The target was the bacterial small ribosomal subunit protein bS16: MAVRIRMMRMGRKNRPFYRIGAFDAHEERDGMSIENLGTYDPMESNNEKQVTLKRERVDYWLSVGAKPTETVASIFKKLGIAFKK

The starting binder was an antibody Fv: VH: EVQLVQSGAEVKKPGSSVKVSCKASGGSGRNYAISWVRQAPGQGLEWMGVIFPTSGDTNYAQKFQGRVTITADESTSTAYMELSSLRSEDTAVYYCARESLVTLALNYWGQGTLVTVSS VL: NFMLTQPHSVSESPGKTVTISCTRSSGDIAFNAVQWYQQRPGSAPTTVIYEGSERRSGVPDRFSGSIDSSSNSASLTISGLKTEDEADYYCQSFDLKLDISVFGGGTKLTVL

Computed backbone of the complex, before any changes:
């Protein structure tokens, strides 16, 4: 099973918020995440607090070949998390 | 397969309002939003706003803030877009499209509704 | 809040390769998902690329997408051009803080 690490947009009135999760790569439509891995809060002014990750779970999924999307890859690069493209 | 069917073409006078419907059928999953996009004759695509049908939350492009209202009726699987204070430059084809909250792509589009604003 | 700039038109011969650029005026394009849409006359757009570089199911592998952080741009590349590729192409990206979307101005591709 191919796995992607993606952001999911959360609908909030006047307060955007995103969940980062592991998803089946072959999911072509709105599917459930395999596992919740963290959050991205674009409204947080402190860059170090914008992203919350379950680091051990992220490392596990990367170790078994999960690929981040371009957006998540940018976050991982900023946080110093190594990944394969 | 998801299908989005929109209401028919409309001719409106300046200063009036138009309300376009978008009925969804088929499909699975719950992680989606309905976006509205318009296209004036010979012009590009212009994003207007989005609704998250489960919560009813909306966001609008700044250009349309105050003139556009997007609503949804989950019991009928129908979204609506109402544009008020119409002007001639609002003449366009109006599309609804289903957005994946996971990939953020607009993967299913309605057929489009031509709204003509003329005096 | 930001703009996506595309060339107005591009043309190339069958069998050749074309690249359509999409440059973001502010905010990091790599942090905001990028989609590419194909629109033929009289039809609604269809997704060809999502999340910067992923092809939608059924899209030929001669379509590819990429991100260039140094120029803050995305590109759609079509190799082995066919006459059926003649269409308008739009990029789309987001402002994740405002939770809004923006389309580029569109590019008319002509295959001569």
């Amino acid at each position: 099973m191919a796995v992607r690490i993606r952001m999911m947009r959360m609908g909030r009135k006047n307060r955007p918020f995103y969940r980062i999760g592991a998803f089946d790569a072959h999911e072509e439509r709105d599917g459930m995440s395999i596992e919740n891995l963290g959050t991205y809060d674009p409204m947080e002014s402190n860059n170090e607090k914008q992203v919350t990750l379950k680091r051990e779970r992220v490392d596990y999924w990367l170790s078994v070949g999960a690929k981040p999307t371009e957006t998540v890859a940018s976050i991982f690069k900023k946080l110093g998390i190594a990944f394969k493209k | 397969e998801v299908q989005l069917v929109q209401s028919g073409a409309e001719v409106k006078k300046p200063g009036s309002s138009v309300k376009v419907s978008c009925k969804a059928s088929g499909g699975s999953g719950r992680n989606y939003a309905i976006s509205w996009v318009r296209q004036a004759p010979g012009q590009g695509l212009e994003w207007m706003g989005v609704i998250f049908p489960t919560s009813g939350d909306t966001n609008y492009a700044q250009k349309f803030q105050g003139r556009v209202t997007i609503t949804a009726d989950e019991s009928t699987s129908t979204a609506y877009m109402e544009l008020s204070s119409l002007r001639s430059e609002d003449t366009a084809v109006y599309y609804c499209a289903r957005e994946s909250l996971v990939t953020l792509a607009l993967n299913y589009w309605g057929q489009g509704t031509l709204v003509t604003v003329s005096s | 809040n930001f703009m996506l700039t595309q060339p107005h038109s591009v043309s190339e011969s069958p069998g050749k390769t074309v690249t359509i650029s999409c440059t973001r005026s502010s905010g990091d394009i790599a942090f905001n998902a990028v989609q590419w849409y194909q629109q033929r006359p009289g039809s609604a757009p269809t997704t060809v690329i999502y999340e910067g570089s992923e092809r939608r199911s059924g899209v030929p592998d001669r379509f590819s997408g990429s991100i260039d952080s140094s120029s803050n741009s995305a590109s759609l590349t079509i190799s082995g051009l066919k006459t059926e590729d003649e269409a308008d192409y739009y990029c789309q990206s987001f402002d994740l803080k405002l939770d809004i979307s923006v389309f580029g101005g569109g590019t008319k591709l002509t295959v001569l």

The site was rich in positive charge, with target R4, R6, R9 and R12 on strands and K13 and R29 in loops. Target M7, M8, Y18, F23 and Y40 offered nonpolar surface, and a helical stretch presented E70, T71, S74 and I75.

Binder residues are marked HC (heavy chain) or LC (light chain) and numbered sequentially along each chain; unmarked residues belong to the target. Every structure and outcome here reflects a computed view of the interface, not a laboratory measurement. Each design was compared with the incumbent, the best so far, beginning with the starting Fv.

The first design, HC D57→E, lengthened a CDR-H2 residue that lay against target R12 and K13 and hydrogen-bonded to the K13 backbone. Upon this replacement, the complex was predicted to form less readily. No reliable pose emerged. Since the charge was unchanged, side-chain reach probably mattered.

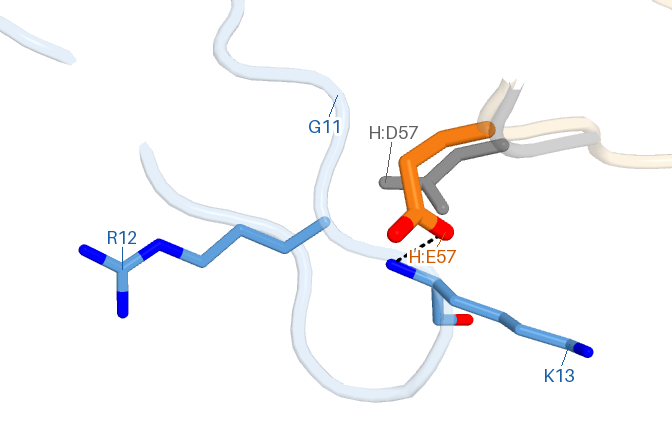
HC D57→E near target G11, R12 and K13, with the old side chain gray, the new one orange and target residues blue. Dashes in these pictures mark polar contacts in a single prediction; only those that persist from model to model count as bonds in the text.

In HC S28→T/HC S100→N, the first serine had no steady contact, while the second hydrogen-bonded to target D30. The mutant's predicted binding was diminished. Its placement was uncertain; asparagine may have fitted poorly near D30, but the replacements were not separated.

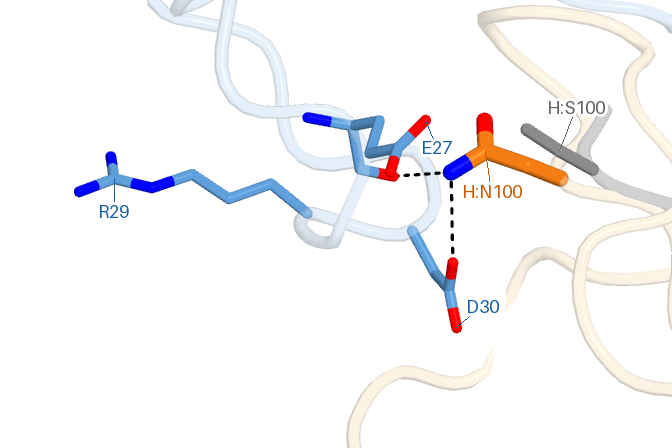
HC S100→N with target E27, R29 and D30.

HC V102→I enlarged a CDR-H3 valine nestled among target R6, M8 and F23. Under this replacement, modelled binding was worse. No dependable pose was found, perhaps because the space had little room for an extra carbon.

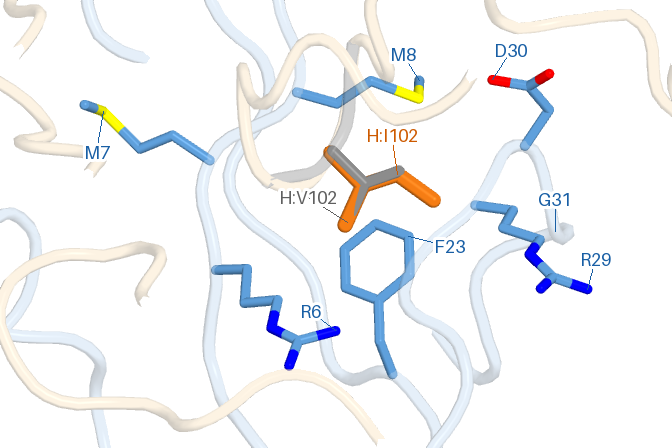
HC V102→I among target R6, M7, M8, F23, R29 and D30.

The binder was next altered by LC A33→G, at a CDR-L1 residue whose backbone hydrogen-bonded to target T71. Its predicted grip was thereby greatly tightened, and this design became the incumbent. Glycine only grazed T71, but LC A30 gained a backbone hydrogen bond to it, LC D28 bonded to S74, and HC D57 to the N14 backbone. Some contacts were lost, including the HC E99 salt bridge to R9. Removing the methyl group plausibly let the loop settle against the helix.

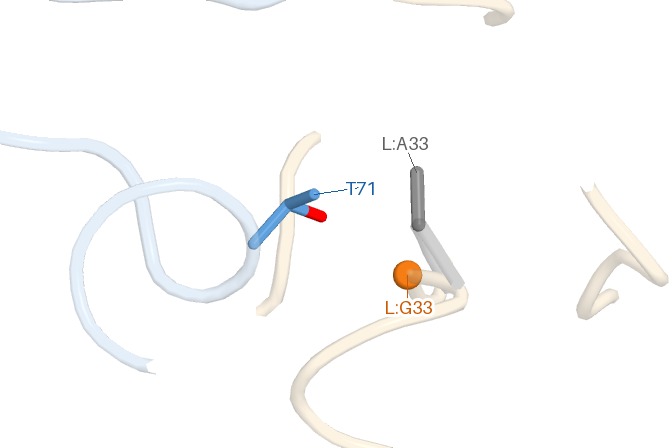
LC A33→G beside target T71.

HC N107→D put a charge on a residue that only brushed target E28. Upon this replacement, the modelled complex formed less readily. The aspartate made a salt bridge with R29, but LC R56 now lay close to that same arginine. Repulsion, or the cost of desolvating the charges, may have outweighed the new pair.

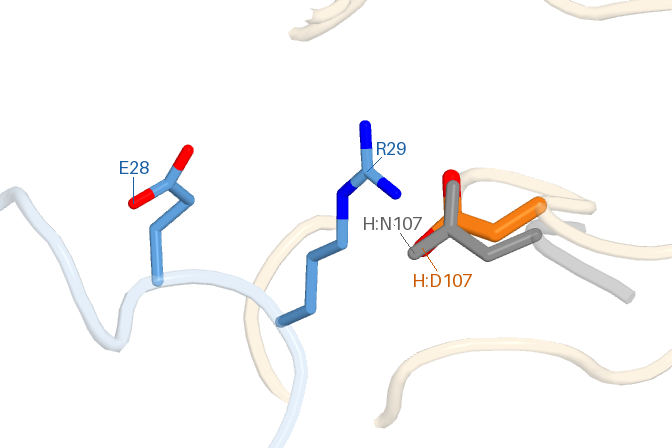
HC N107→D with target E28 and R29.

HC N59→S/HC T103→I/HC N107→D changed residues in marginal contact with target R9, with R6 and E28, and with E28, respectively. This mutant's predicted binding was enhanced, and all three replacements were carried forward. HC S59 had no steady contact, HC I103 skimmed R6 and R29, and HC D107 rested on R29. Elsewhere, LC E51 gained a hydrogen bond to T71 and LC E54 a salt bridge to R6, while LC A30 lost its bond to T71. Because the aspartate alone had been unfavorable, one or both companions probably made the difference.

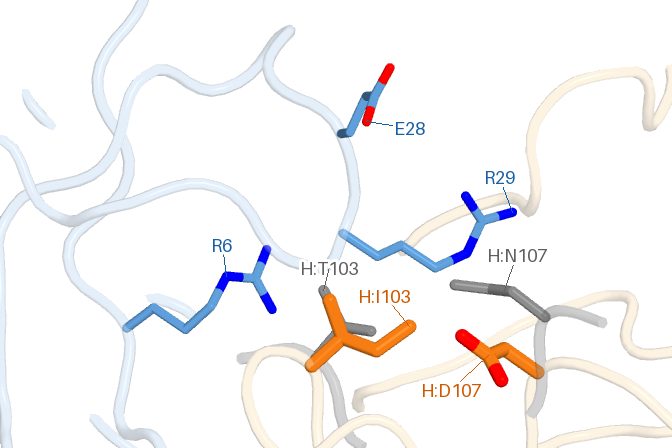
HC T103→I and HC N107→D with target R6, E28 and R29.

Before HC L104→I/LC E51→Y/LC L96→W, HC L104 lightly touched target M7 and R9, LC E51 hydrogen-bonded to T71, and LC L96 held Y18 through packing and a backbone hydrogen bond. Under these replacements, predicted binding was far worse. The binder could not be placed with confidence. The large aromatics may have crowded the interface, though no single cause was isolated.

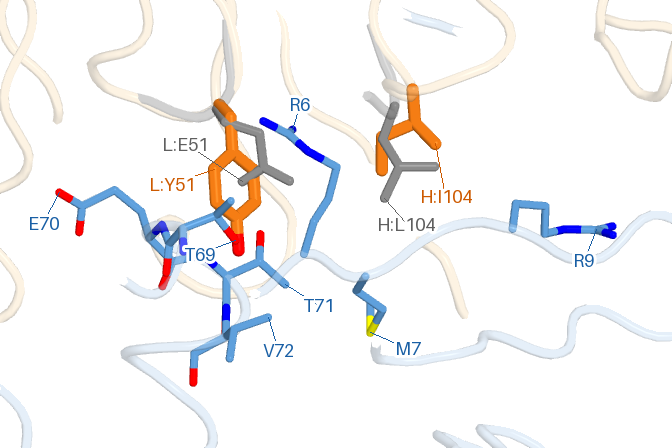
LC E51→Y and HC L104→I laid onto the incumbent's pose, near target R6, M7, R9, T69 and T71.

The incumbent was then altered by HC S28→T/LC F31→L. The serine grazed target D30; the phenylalanine lay against Y40, T71 and I75, its backbone bonded to T71. The modelled grip was loosened. Threonine still grazed D30, and leucine kept everything except the packing on T71. New polar contacts elsewhere did not compensate, suggesting that the ring's broader coverage was useful, although the threonine could also have contributed.

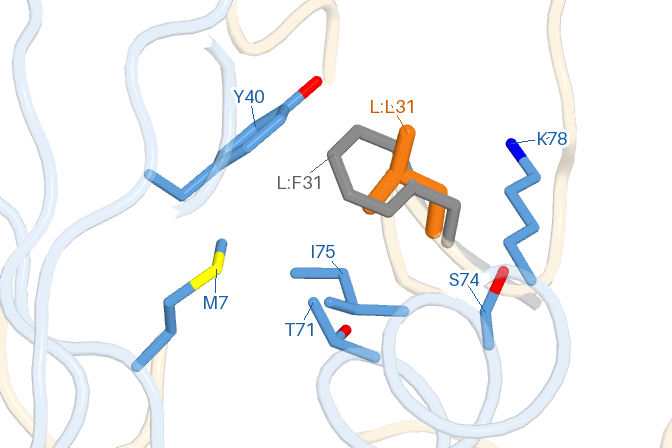
LC F31→L with target M7, Y40, T71, S74, I75 and K78.

HC Y32→I/HC S55→T replaced a tyrosine with no steady contact and a serine resting on target K13. Upon these replacements, the complex was predicted to form far less readily. The binder took a different pose, with HC I32 against K78 and HC T55 just reaching G80. These β-branched residues may have disturbed the loop shapes that supported the earlier pose.

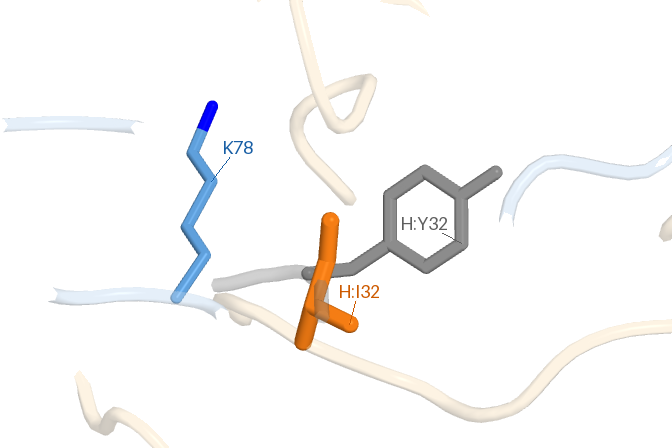
HC Y32→I near target K78, with the incumbent laid onto the new pose.

In HC S100→T/LC E51→M, the serine had skimmed target R29 and the glutamate had hydrogen-bonded to T71. The mutant's computed binding was sharply diminished, and no trustworthy pose remained. Methionine could not reproduce a carboxylate's hydrogen bonding, a plausible cost shared with the earlier tyrosine, though neither was tested alone.

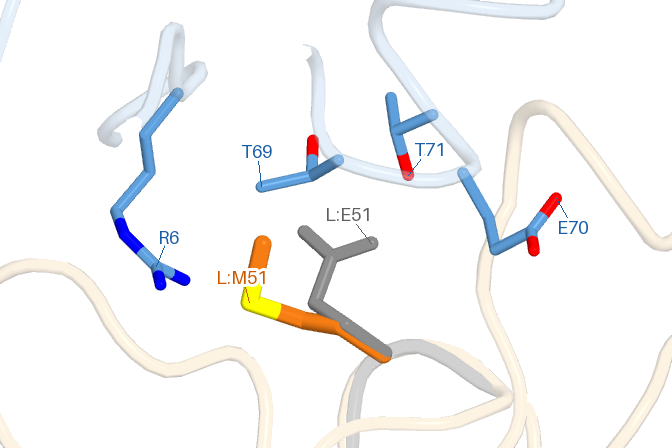
LC E51→M laid onto the incumbent's pose, with target R6, T69, E70 and T71.

LC R56→E/LC L96→F reversed a positive charge near target R29 and enlarged the leucine lying on Y18. Under these replacements, predicted binding was better, and the design became the incumbent. LC E56 formed a salt bridge with R29, as did HC D107. LC F96 kept the Y18 contacts and reached M7, which HC L104 now also touched. Turning repulsion into attraction and covering more nonpolar surface were both likely benefits, in unknown proportion.

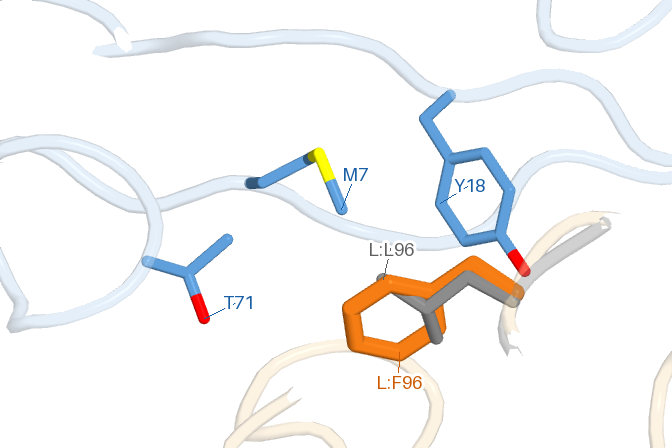
LC L96→F with target M7, Y18 and T71.

The binder was altered by HC A33→D/HC D57→E, where the alanine had no steady contact and the aspartate lay on target K13 and bonded to the N14 backbone. Its predicted grip was thereby greatly loosened. The pose was unresolved, as with this glutamate before, and a charge at a possibly sheltered alanine position may have added to the cost.

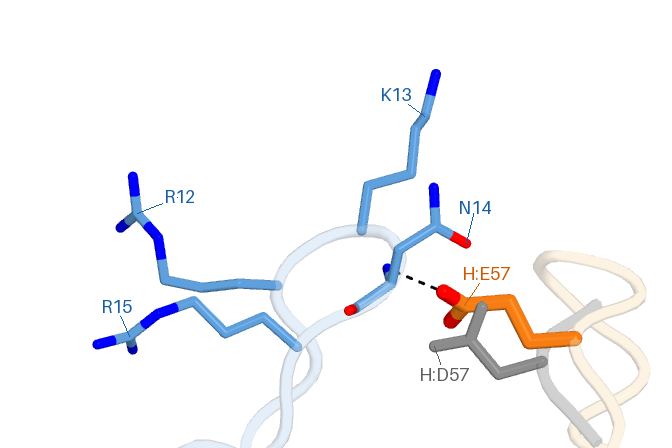
HC D57→E with target R12, K13, N14 and R15.

Next came HC L101→V/LC G33→Y/LC E56→W. The leucine lay along target R9 and paired with its backbone, the glycine grazed T71, and the glutamate bridged to R29. Upon these replacements, the modelled complex formed far less readily. Valine kept the backbone bond but leaned on M8, tyrosine pressed on T71, and tryptophan touched R29 without a salt bridge. Lost charge pairing and added bulk beside the helix were both plausible causes.

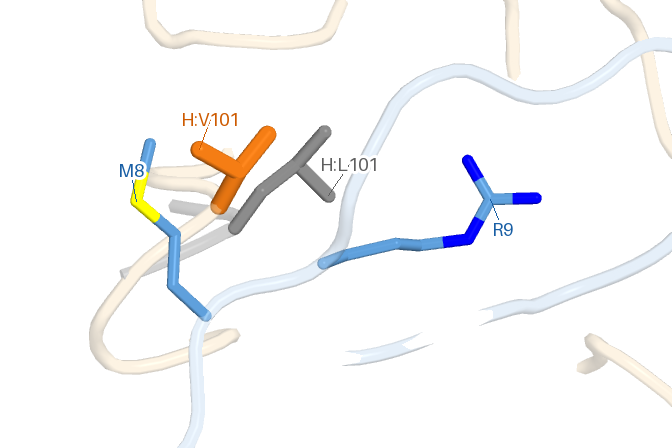
HC L101→V with target M8 and R9.

HC F52→D/HC S100→N removed a ring lying against target R9 and a serine at the edge of R29. This mutant's predicted binding was greatly diminished. Neither new residue made steady contact, and the pose shifted: HC E99 and LC D99 formed salt bridges with R12, while HC D57 lost K13 and N14. An acid was apparently no substitute for a ring beside R9, although the asparagine had also appeared in an earlier unfavorable design.

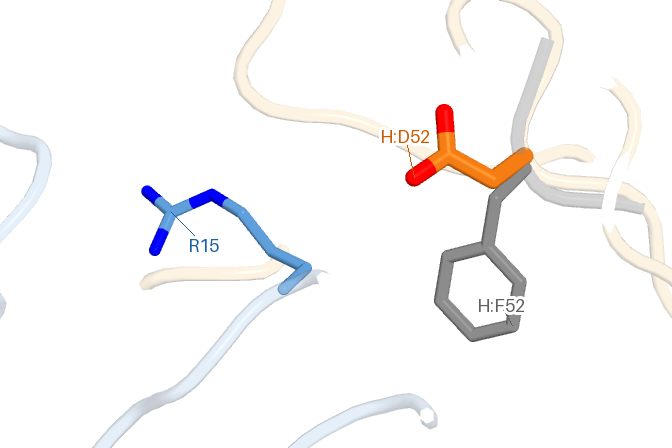
HC F52→D near target R15, with the incumbent laid onto the new pose.

HC D57→Q/LC Y50→E changed the aspartate at target K13 and N14 and a framework tyrosine hydrogen-bonded to E28. Under these replacements, computed binding was far worse. Glutamine bonded to R9 and rested on N14, while LC E50 made no steady contact. The loss of the original hydrogen bonds probably mattered, and an acid would be a poor partner for E28.

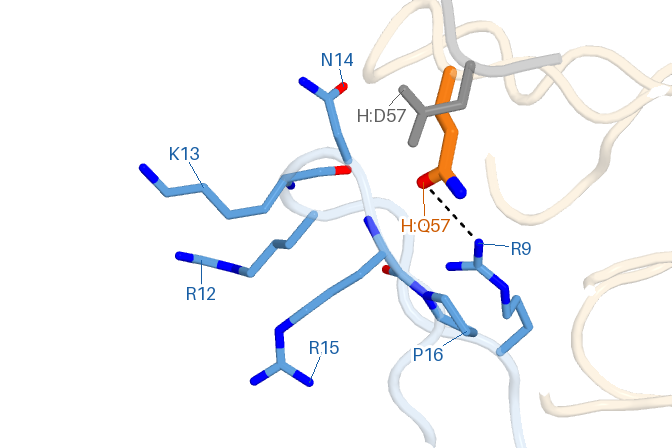
HC D57→Q with target R9, R12, K13, N14, R15 and P16.

The incumbent was altered by LC F31→Q/LC Y50→I, removing the ring on target Y40, T71 and I75 and the tyrosine bonded to E28. Its expected grip was thereby much loosened. No convincing pose was obtained. Glutamine likely suited the largely nonpolar patch poorly, and isoleucine's side chain could offer no hydrogen bond.

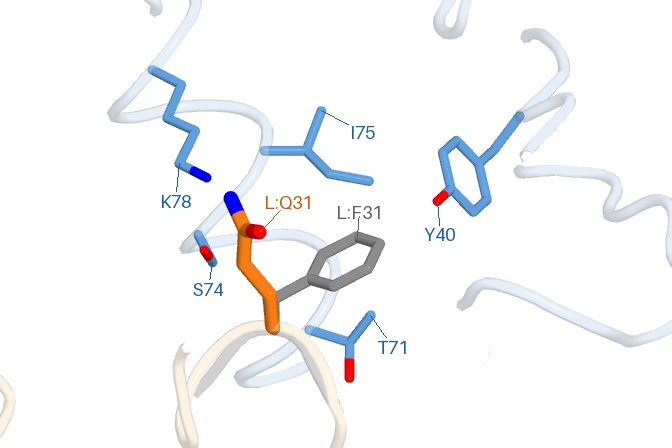
LC F31→Q laid onto the incumbent's pose, with target Y40, T71, S74, I75 and K78.

HC D107→S/LC F96→I replaced the aspartate paired with target R29 and the ring on M7 and Y18. Upon these replacements, the complex was predicted to form far less readily. Serine hydrogen-bonded to R29, and isoleucine kept the ring's partners, so the local contacts only partly explained so large a drop. The missing salt bridge may have contributed, along with lost contacts from HC V102 to R6, HC L104 to M7 and LC E51 to the T71 backbone.

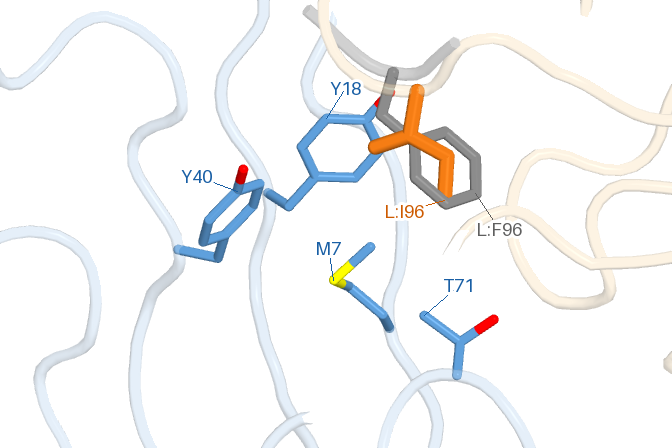
LC F96→I with target M7, Y18, Y40 and T71.

The best design overall carried HC N59→S/HC T103→I/HC N107→D/LC A33→G/LC R56→E/LC L96→F. It had a confidently modelled interface and was predicted to bind far better than the start. Its sequence was: VH: EVQLVQSGAEVKKPGSSVKVSCKASGGSGRNYAISWVRQAPGQGLEWMGVIFPTSGDTSYAQKFQGRVTITADESTSTAYMELSSLRSEDTAVYYCARESLVILALDYWGQGTLVTVSS VL: NFMLTQPHSVSESPGKTVTISCTRSSGDIAFNGVQWYQQRPGSAPTTVIYEGSERESGVPDRFSGSIDSSSNSASLTISGLKTEDEADYYCQSFDFKLDISVFGGGTKLTVL

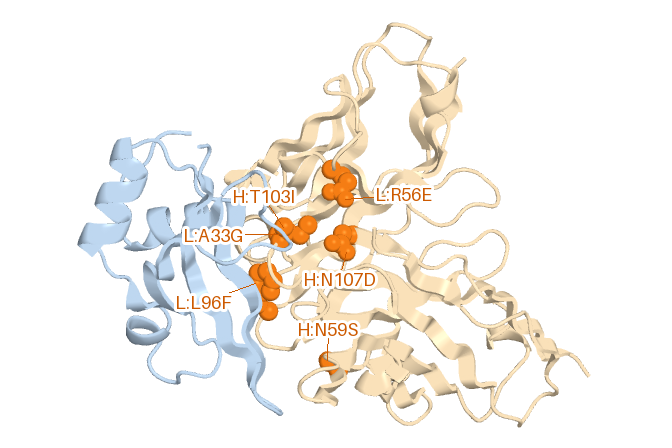
The whole final complex, with the target pale blue, the binder pale orange and side chains that differ from the start as orange spheres.

The predictions favored a binder that met this basic surface with well-placed acids: LC E54 at target R4 and R6, LC D99 at R9, and both HC D107 and LC E56 at R29. CDR-H3 supplied backbone hydrogen bonds and aliphatic packing, with HC L101 on R9, HC V102 and HC I103 around R6 and R29, and HC L104 on M7. Phenylalanine was favored at HC 52 against R9, at LC 31 against Y40, T71 and I75, and at LC 96 against M7 and Y18. The preferred polar contacts came from a short aspartate at HC 57 for the N14 backbone, tyrosine at LC 50 for E28, and glutamate at LC 51 for T71.

Many of these preferences rested on combined replacements. The clearest isolated ones concerned size: glycine over alanine at LC 33, valine over isoleucine at HC 102, and aspartate over glutamate at HC 57. The predictions argued against extra bulk at those positions, against like charges facing target R29 or E28, and against trading the interface's aromatic rings for smaller or polar side chains.